Interviewer: The target is a sigma factor-like helix-turn-helix DNA-binding protein from Mycolicibacter: MTTDDQARLRFDSASSALHRDLTPNRTTVAAALAQLSAEHRTLLHRAYYYGWSTEQIAVDLEIAEGSVKTQLHYALRTLQQTLRDMGPVP

The starting nanobody, numbered sequentially, is: QVQLVESGGGLVQPGGSLRLSCAASRSLDDVVVMGWYRQAPGKERESVASHLILGPTEYADSVKGRFTISRDNAKNTVYLQMNSLKPEDTAVYYCTTRYLGVGEDSWGQGTQVTVSS

The predicted pose of the binder on its target:
């Protein structure tokens, strides 16, 4: 019973999980954040650590909400690419 | 609005495995937090697994080493692999995500997992 369930579930999960389950360590994340512009780092800090919406960020920084949405999207993609380029933590 | 639909729950014997899936209606490219919660009858909802893109993956002590959260961005799907299941794992399991700049978590409607002989 458990063996058949395990085999079926392993097929479903094995191809998708192996390389994306690893969380970057804090040193790697800090290094990647340091490579962002100060503007992008500020946006990510407010959205991620403060949990602010794009509207709240727009009010705080006195810029259009549409600009916040665009810049935040690019900041996140840049961070993700930087993390991928740094590779897995040894 | 993000819709999250859980699947893969069911009845399984102790020691068995299940893989829960959570299909998102929006690309996972902008997800910054994803997680799984569970609620057993008469108990409060509790976090089972969470993955913060800028931080560690964390698991409840009761599931460490048995459960693994993952995702497949091509399929807009979040997973929870549950191995070595115990009767104490019986609960409704909920998928959650937070998208960057949204300010609130999104929740699925849940899928039942029952571990019984």
């Amino acid at each position: 019973m458990t063996t058949d369930d395990q085999a079926r579930l392993r097929f479903d999960s094995a191809s998708s999980a192996l390389h994306r389950d690893l969380t970057p360590n804090r040193t790697t994340v800090a290094a990647a954040l340091a490579q962002l512009s100060a503007e992008h780092r500020t946006l990510l800090h407010r959205a991620y650590y403060y949990g602010w919406s794009t509207e709240q960020i727009a009010v705080d920084l006195e810029i259009a909400e549409g600009s916040v949405k665009t810049q935040l999207h690019y900041a996140l993609r840049t961070l993700q690419q930087t993390l991928r380029d740094m590779g897995p933590v040894p | 609005q993000v819709q999250l639909v859980e699947s893969g729950g069911g009845l399984v014997q102790p020691g068995g495995s299940l893989r829960l899936s959570c299909a998102a209606s929006r690309s996972l490219d902008d997800v910054v937090v994803m997680g799984w919660y569970r609620q057993a009858p008469g108990k409060e909802r509790e976090s089972v697994a969470s993955h913060l893109i800028l931080g560690p993956t964390e698991y409840a002590d009761s599931v460490k080493g048995r459960f693994t959260i993952s995702r497949d961005n091509a399929k807009n799907t979040v997973y929870l692999q549950m191995n070595s299941l115990k009767p104490e794992d019986t609960a409704v399991y909920y998928c959650t995500t937070r998208y960057l700049g949204v300010g609130e978590d999104s929740w699925g409607q849940g899928t039942q997992v029952t571990v019984s002989s």

Designer: All structures and binding changes here are computed predictions, not experimental observations.

Interviewer: What does the binder substitution D29→W do in round one?

Designer: It scores below the starting design. In CDR1, D29 forms a salt bridge with target R77 and a backbone hydrogen bond to target Q80. Tryptophan removes the charge, which may explain the loss, but the variant has no reliable pose to inspect.

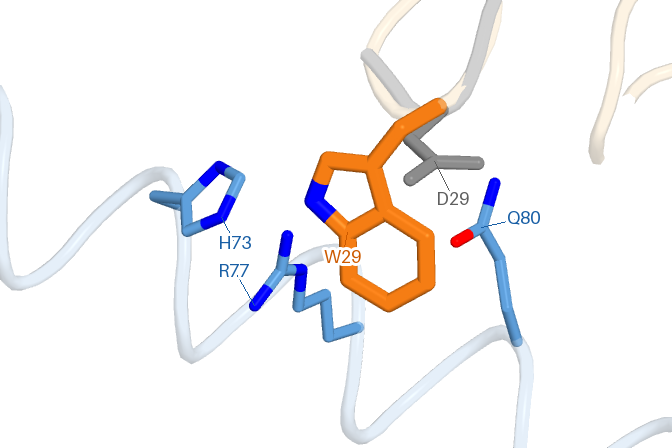
D29→W overlaid on the earlier pose near target H73, R77 and Q80, with the old side chain gray, the new one orange and target residues blue. Here and below, any dashes link polar atoms that lie close in one sampled model; the description keeps to bonds found in a majority of the models.

Interviewer: And G101→L, in CDR3?

Designer: That is a predicted loss. G101 makes a backbone-to-backbone hydrogen bond with target T54. Such a close approach may leave little room for a side chain, and the model cannot place the leucine variant with confidence.

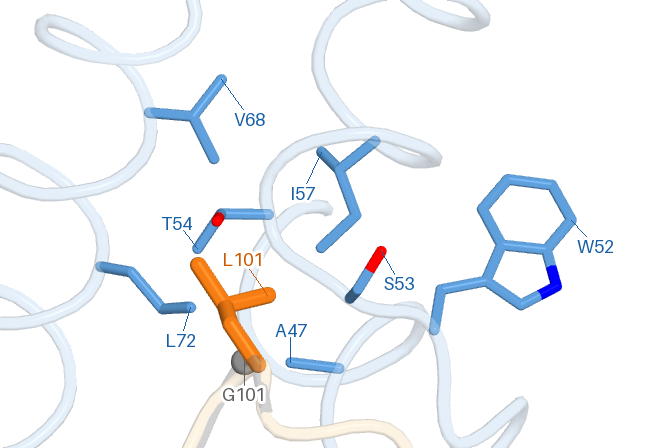
G101→L overlaid near target W52, S53 and T54.

Interviewer: What about D30→G, in CDR1?

Designer: It is less likely to bind, by the model. D30 only grazes target H73 and L76, so its contacts explain little. Glycine might loosen the loop, though the variant's pose is uncertain.

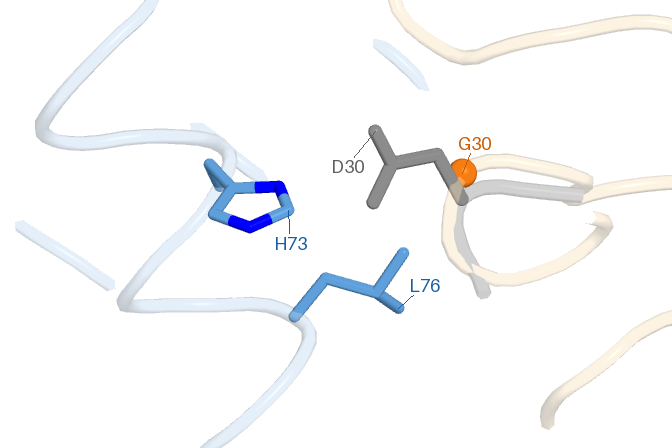
D30→G overlaid near target H73 and L76.

Interviewer: How does L52→V fare in CDR2?

Designer: It is predicted to impair binding. L52 rests against target Y48. Valine is shorter and branches nearer the backbone, so it may fit that ring less well; no dependable pose emerges.

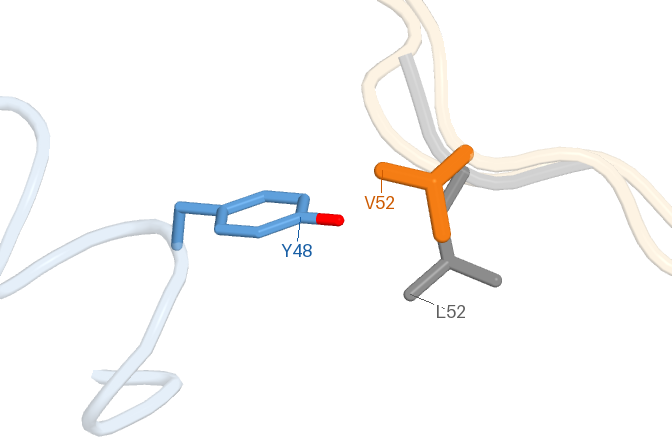
L52→V overlaid beside target Y48.

Interviewer: Next comes D30→Q/L52→I/V102→Q.

Designer: The combination scores below the start. It alters the leucine against target Y48, along with light contacts from D30 to target H73 and L76 and from CDR3's V102 to target S53. With three substitutions and no settled pose, the blame cannot be assigned.

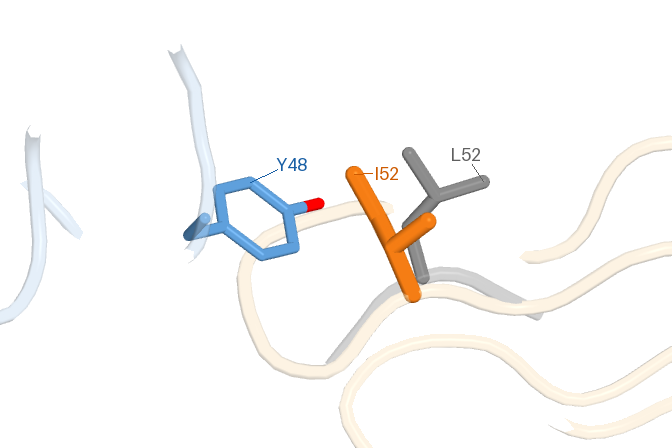
L52→I overlaid beside target Y48.

Interviewer: What happens with G101→T?

Designer: Binding is predicted to suffer, and the placement is unclear. Threonine is smaller and more polar than leucine, yet both lose, suggesting that the backbone bond to target T54 depends on glycine's size or flexibility.

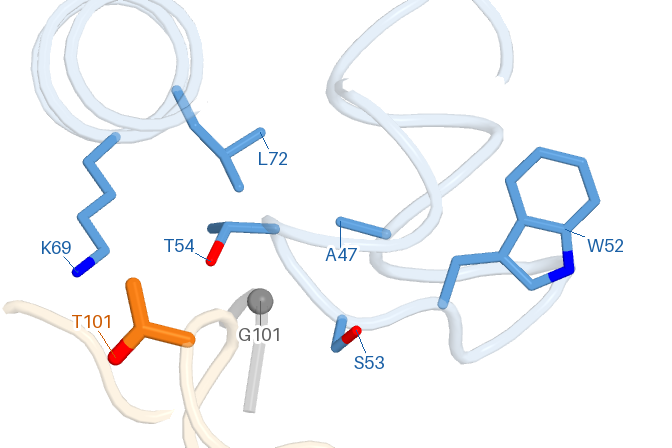
G101→T overlaid near target W52, S53 and T54.

Interviewer: And D30→S/V32→W/H51→N?

Designer: A predicted loss. In CDR1, V32 lies against target Y48, while D30 skims the target and H51, in CDR2, has no consistent contact. Tryptophan could crowd the tyrosine, but nothing isolates that effect and the pose is unresolved.

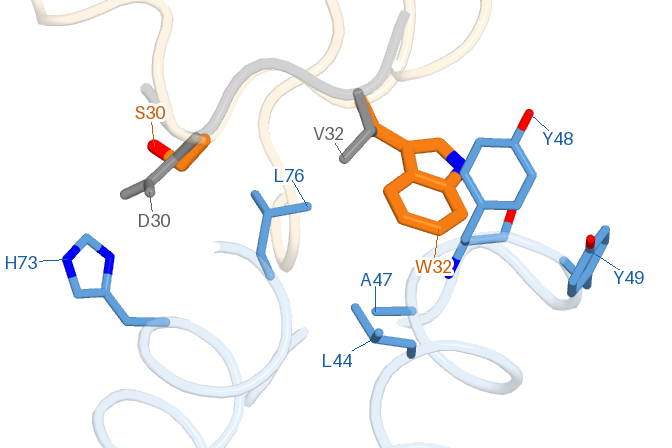
V32→W and D30→S overlaid near target Y48, H73 and L76.

Interviewer: What does G103→R do in CDR3?

Designer: It scores below the start, which remains the current lead. G103 brushes the target loop at G51, W52 and S53. A long, charged side chain may be hard to accommodate there, though no trustworthy pose shows it.

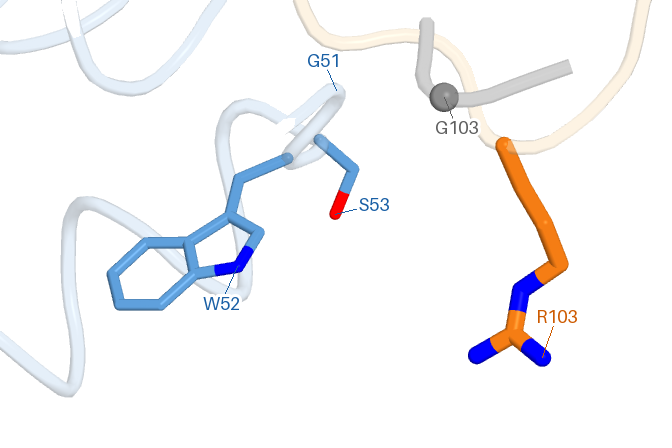
G103→R overlaid near target G51, W52 and S53.

Interviewer: How about G55→E, in CDR2?

Designer: It brings a large predicted gain and becomes the current lead. G55 grazes target Y48, and glutamate lightly touches target T23, Y48 and Y49. The pose moves, and binder D29 loses its backbone bond to target Q80. These faint contacts do not explain so large a gain; the repositioning may matter more.

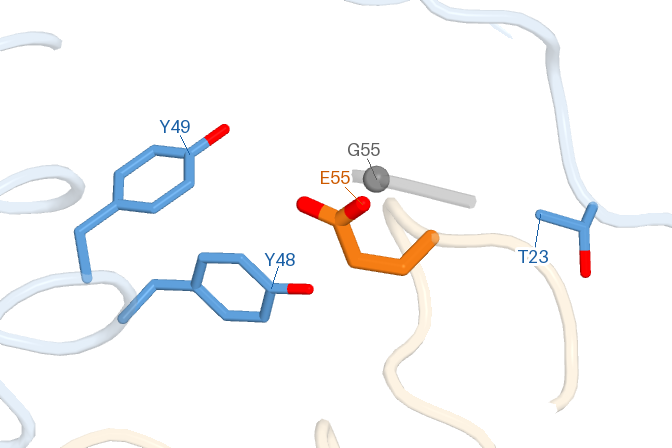
G55→E near target T23, Y48 and Y49.

Interviewer: With that carried forward, what does L100→I do?

Designer: It is predicted to improve binding, so it stays. Both side chains at this CDR3 position nestle against target A47, Y48, L72 and L76, a largely hydrophobic patch. The pose shifts while those partners remain, so isoleucine's branching may simply fit better at the same size.

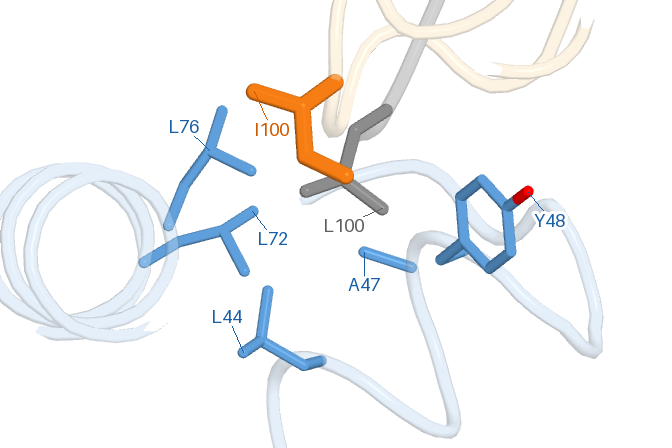
L100→I among target A47, Y48, L72 and L76.

Interviewer: And L52→P?

Designer: This scores above the current lead and replaces it. By now L52 only brushes target R10 and Y48, and proline keeps a light touch on Y48. The pose adjusts, and neighboring binder H51 gains a hydrogen bond to target T23. Proline may shape the loop in a way valine could not, although valine was tried on a different background.

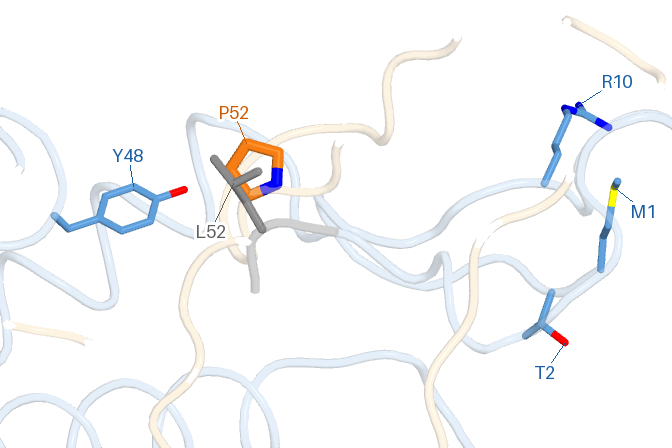
L52→P near target R10 and Y48.

Interviewer: What comes of V102→H?

Designer: Predicted binding is about level, so the substitution is not kept. The pose shifts, but histidine, like valine, only skims target S53, consistent with a peripheral position.

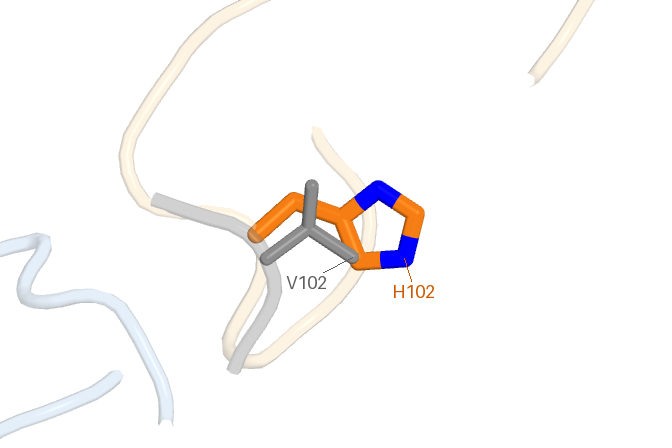
V102→H, with no target residue close enough to draw.

Interviewer: What about I100→F/G103→R/D105→E, all in CDR3?

Designer: That is far less likely to bind, by the model, and has no credible pose. Phenylalanine may overfill the hydrophobic patch that I100 occupies. But arginine at 103, beside the target loop, already lost alone, so the cause is ambiguous. D105 had no regular target contact.

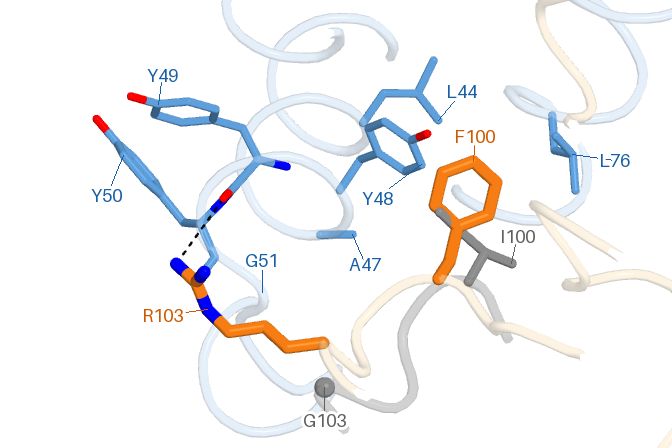
I100→F and G103→R near target A47, Y48, G51 and L76.

Interviewer: And Y59→M, in CDR2?

Designer: It scores about the same, and the current lead stands. Although the pose moves, neither side chain holds a lasting contact with the target.

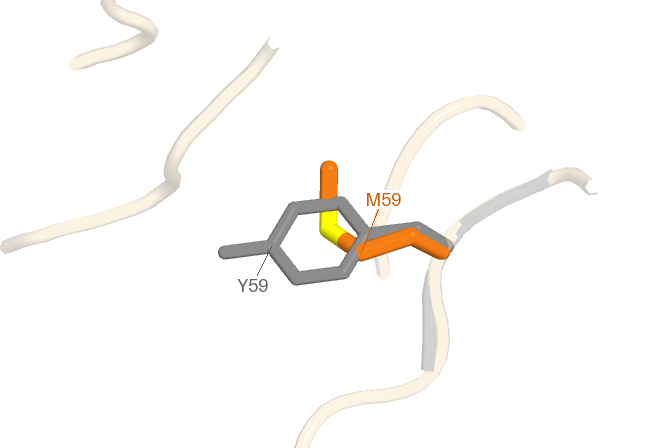
Y59→M, with the old binder overlaid on the new pose and no target residue close enough to draw.

Interviewer: How does I100→Y do?

Designer: It is a large predicted loss. Isoleucine fits among target A47, Y48, L72 and L76, whereas the tyrosine variant cannot be placed reliably. A bulky ring with a polar hydroxyl probably suits that space poorly.

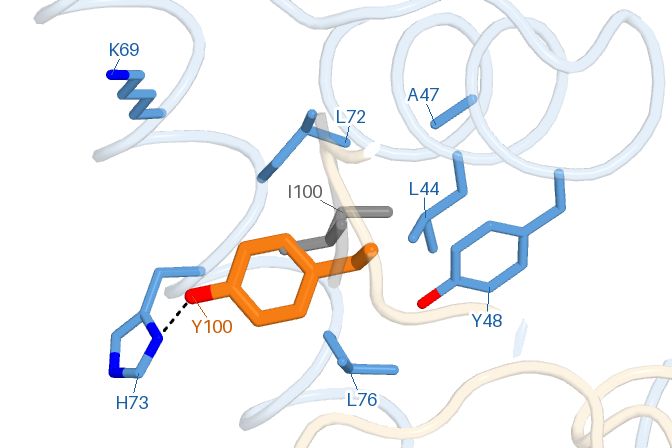
I100→Y near target A47, Y48, L72 and L76.

Interviewer: What happens with D29→W/I53→F/V102→H?

Designer: Together they are more likely to bind, by the model, and give the new current lead. D29 had come to merely graze target L76, R77 and Q80. W29 lies against target H73, L76 and R77, and regains the backbone bond to Q80. In CDR2, I53 lightly touched target T23, P24, Y48, L76 and Q80, while F53 presses against Y48, L76 and L79. H102 still skims target S53. The pose shifts, and binder D30 loses a hydrogen bond to target H73.

Interviewer: How does that square with round one?

Designer: There, tryptophan replaced a salt bridge, which this round's parent no longer has. Since V102→H alone changed little, the added aromatic packing is a plausible source of the gain, but neither ring can be credited separately.

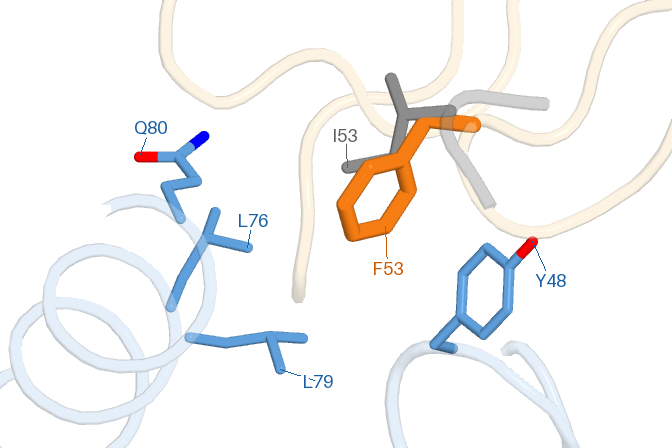
I53→F near target Y48, L76, L79 and Q80.

Interviewer: And I100→V?

Designer: It scores far below the current lead, with no convincing pose. Valine keeps isoleucine's branching but lacks one carbon, so it may underfill the space among target A47, Y48, L72 and L76. Given the tyrosine result, the size tolerance looks narrow.

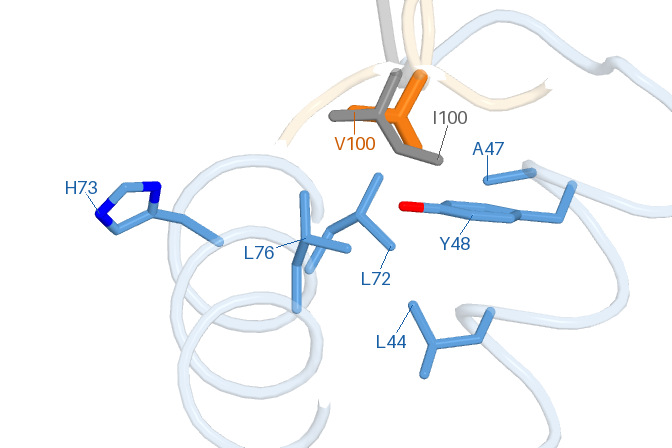
I100→V near target A47, Y48, L72 and L76.

Interviewer: What does W29→E/F53→W/G101→K do?

Designer: It is predicted to impair binding severely. It removes the ring against target H73, L76 and R77, enlarges the one against target Y48, L76 and L79, and replaces the glycine bonded to target T54. Any of these could contribute, and the pose is too uncertain to say which.

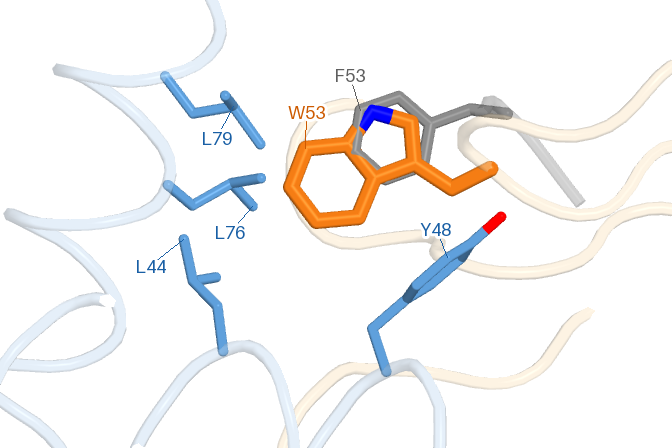
F53→W overlaid near target Y48, L76 and L79.

Interviewer: Which design is best overall?

Designer: The one carrying D29→W/L52→P/I53→F/G55→E/L100→I/V102→H, which scores far above the start and has a confidently modelled interface: QVQLVESGGGLVQPGGSLRLSCAASRSLWDVVVMGWYRQAPGKERESVASHPFLEPTEYADSVKGRFTISRDNAKNTVYLQMNSLKPEDTAVYYCTTRYIGHGEDSWGQGTQVTVSS

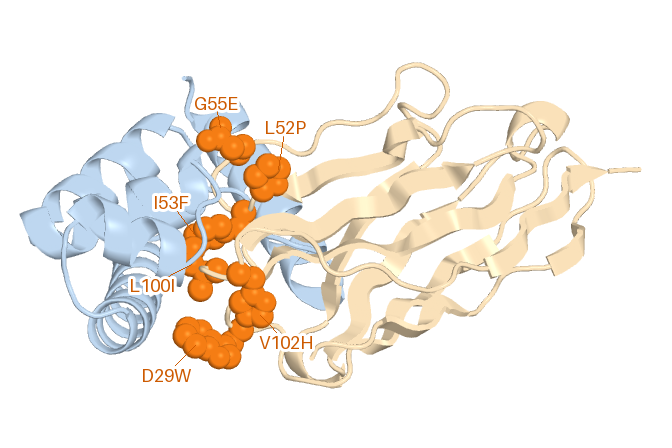
The final complex, with the target pale blue, the binder pale orange and the side chains that differ from the start as orange spheres.

Interviewer: So what does this target want from a binder?

Designer: The predictions favor hydrophobic packing around target Y48 and L76. Binder position 100 does best with isoleucine, while V32, P52, F53 and L54 also gather around target Y48, and L54 reaches target V29. The aromatic pair W29 and F53 extends the coverage across the target helix from H73 to Q80.

Hydrogen bonds complete the interface: binder H51 to target T23, and backbone bonds from binder W29, L54 and G101 to target Q80, Y48 and T54, respectively. Glutamate at binder position 55 is strongly favored despite its light contacts, while positions 59 and 102 accept the swaps tried alone.

The predictions argue against replacing binder G101, putting valine or tyrosine at 100, arginine at 103 or glycine at 30. They also caution against trading away a salt bridge at 29 while the pose still supports it.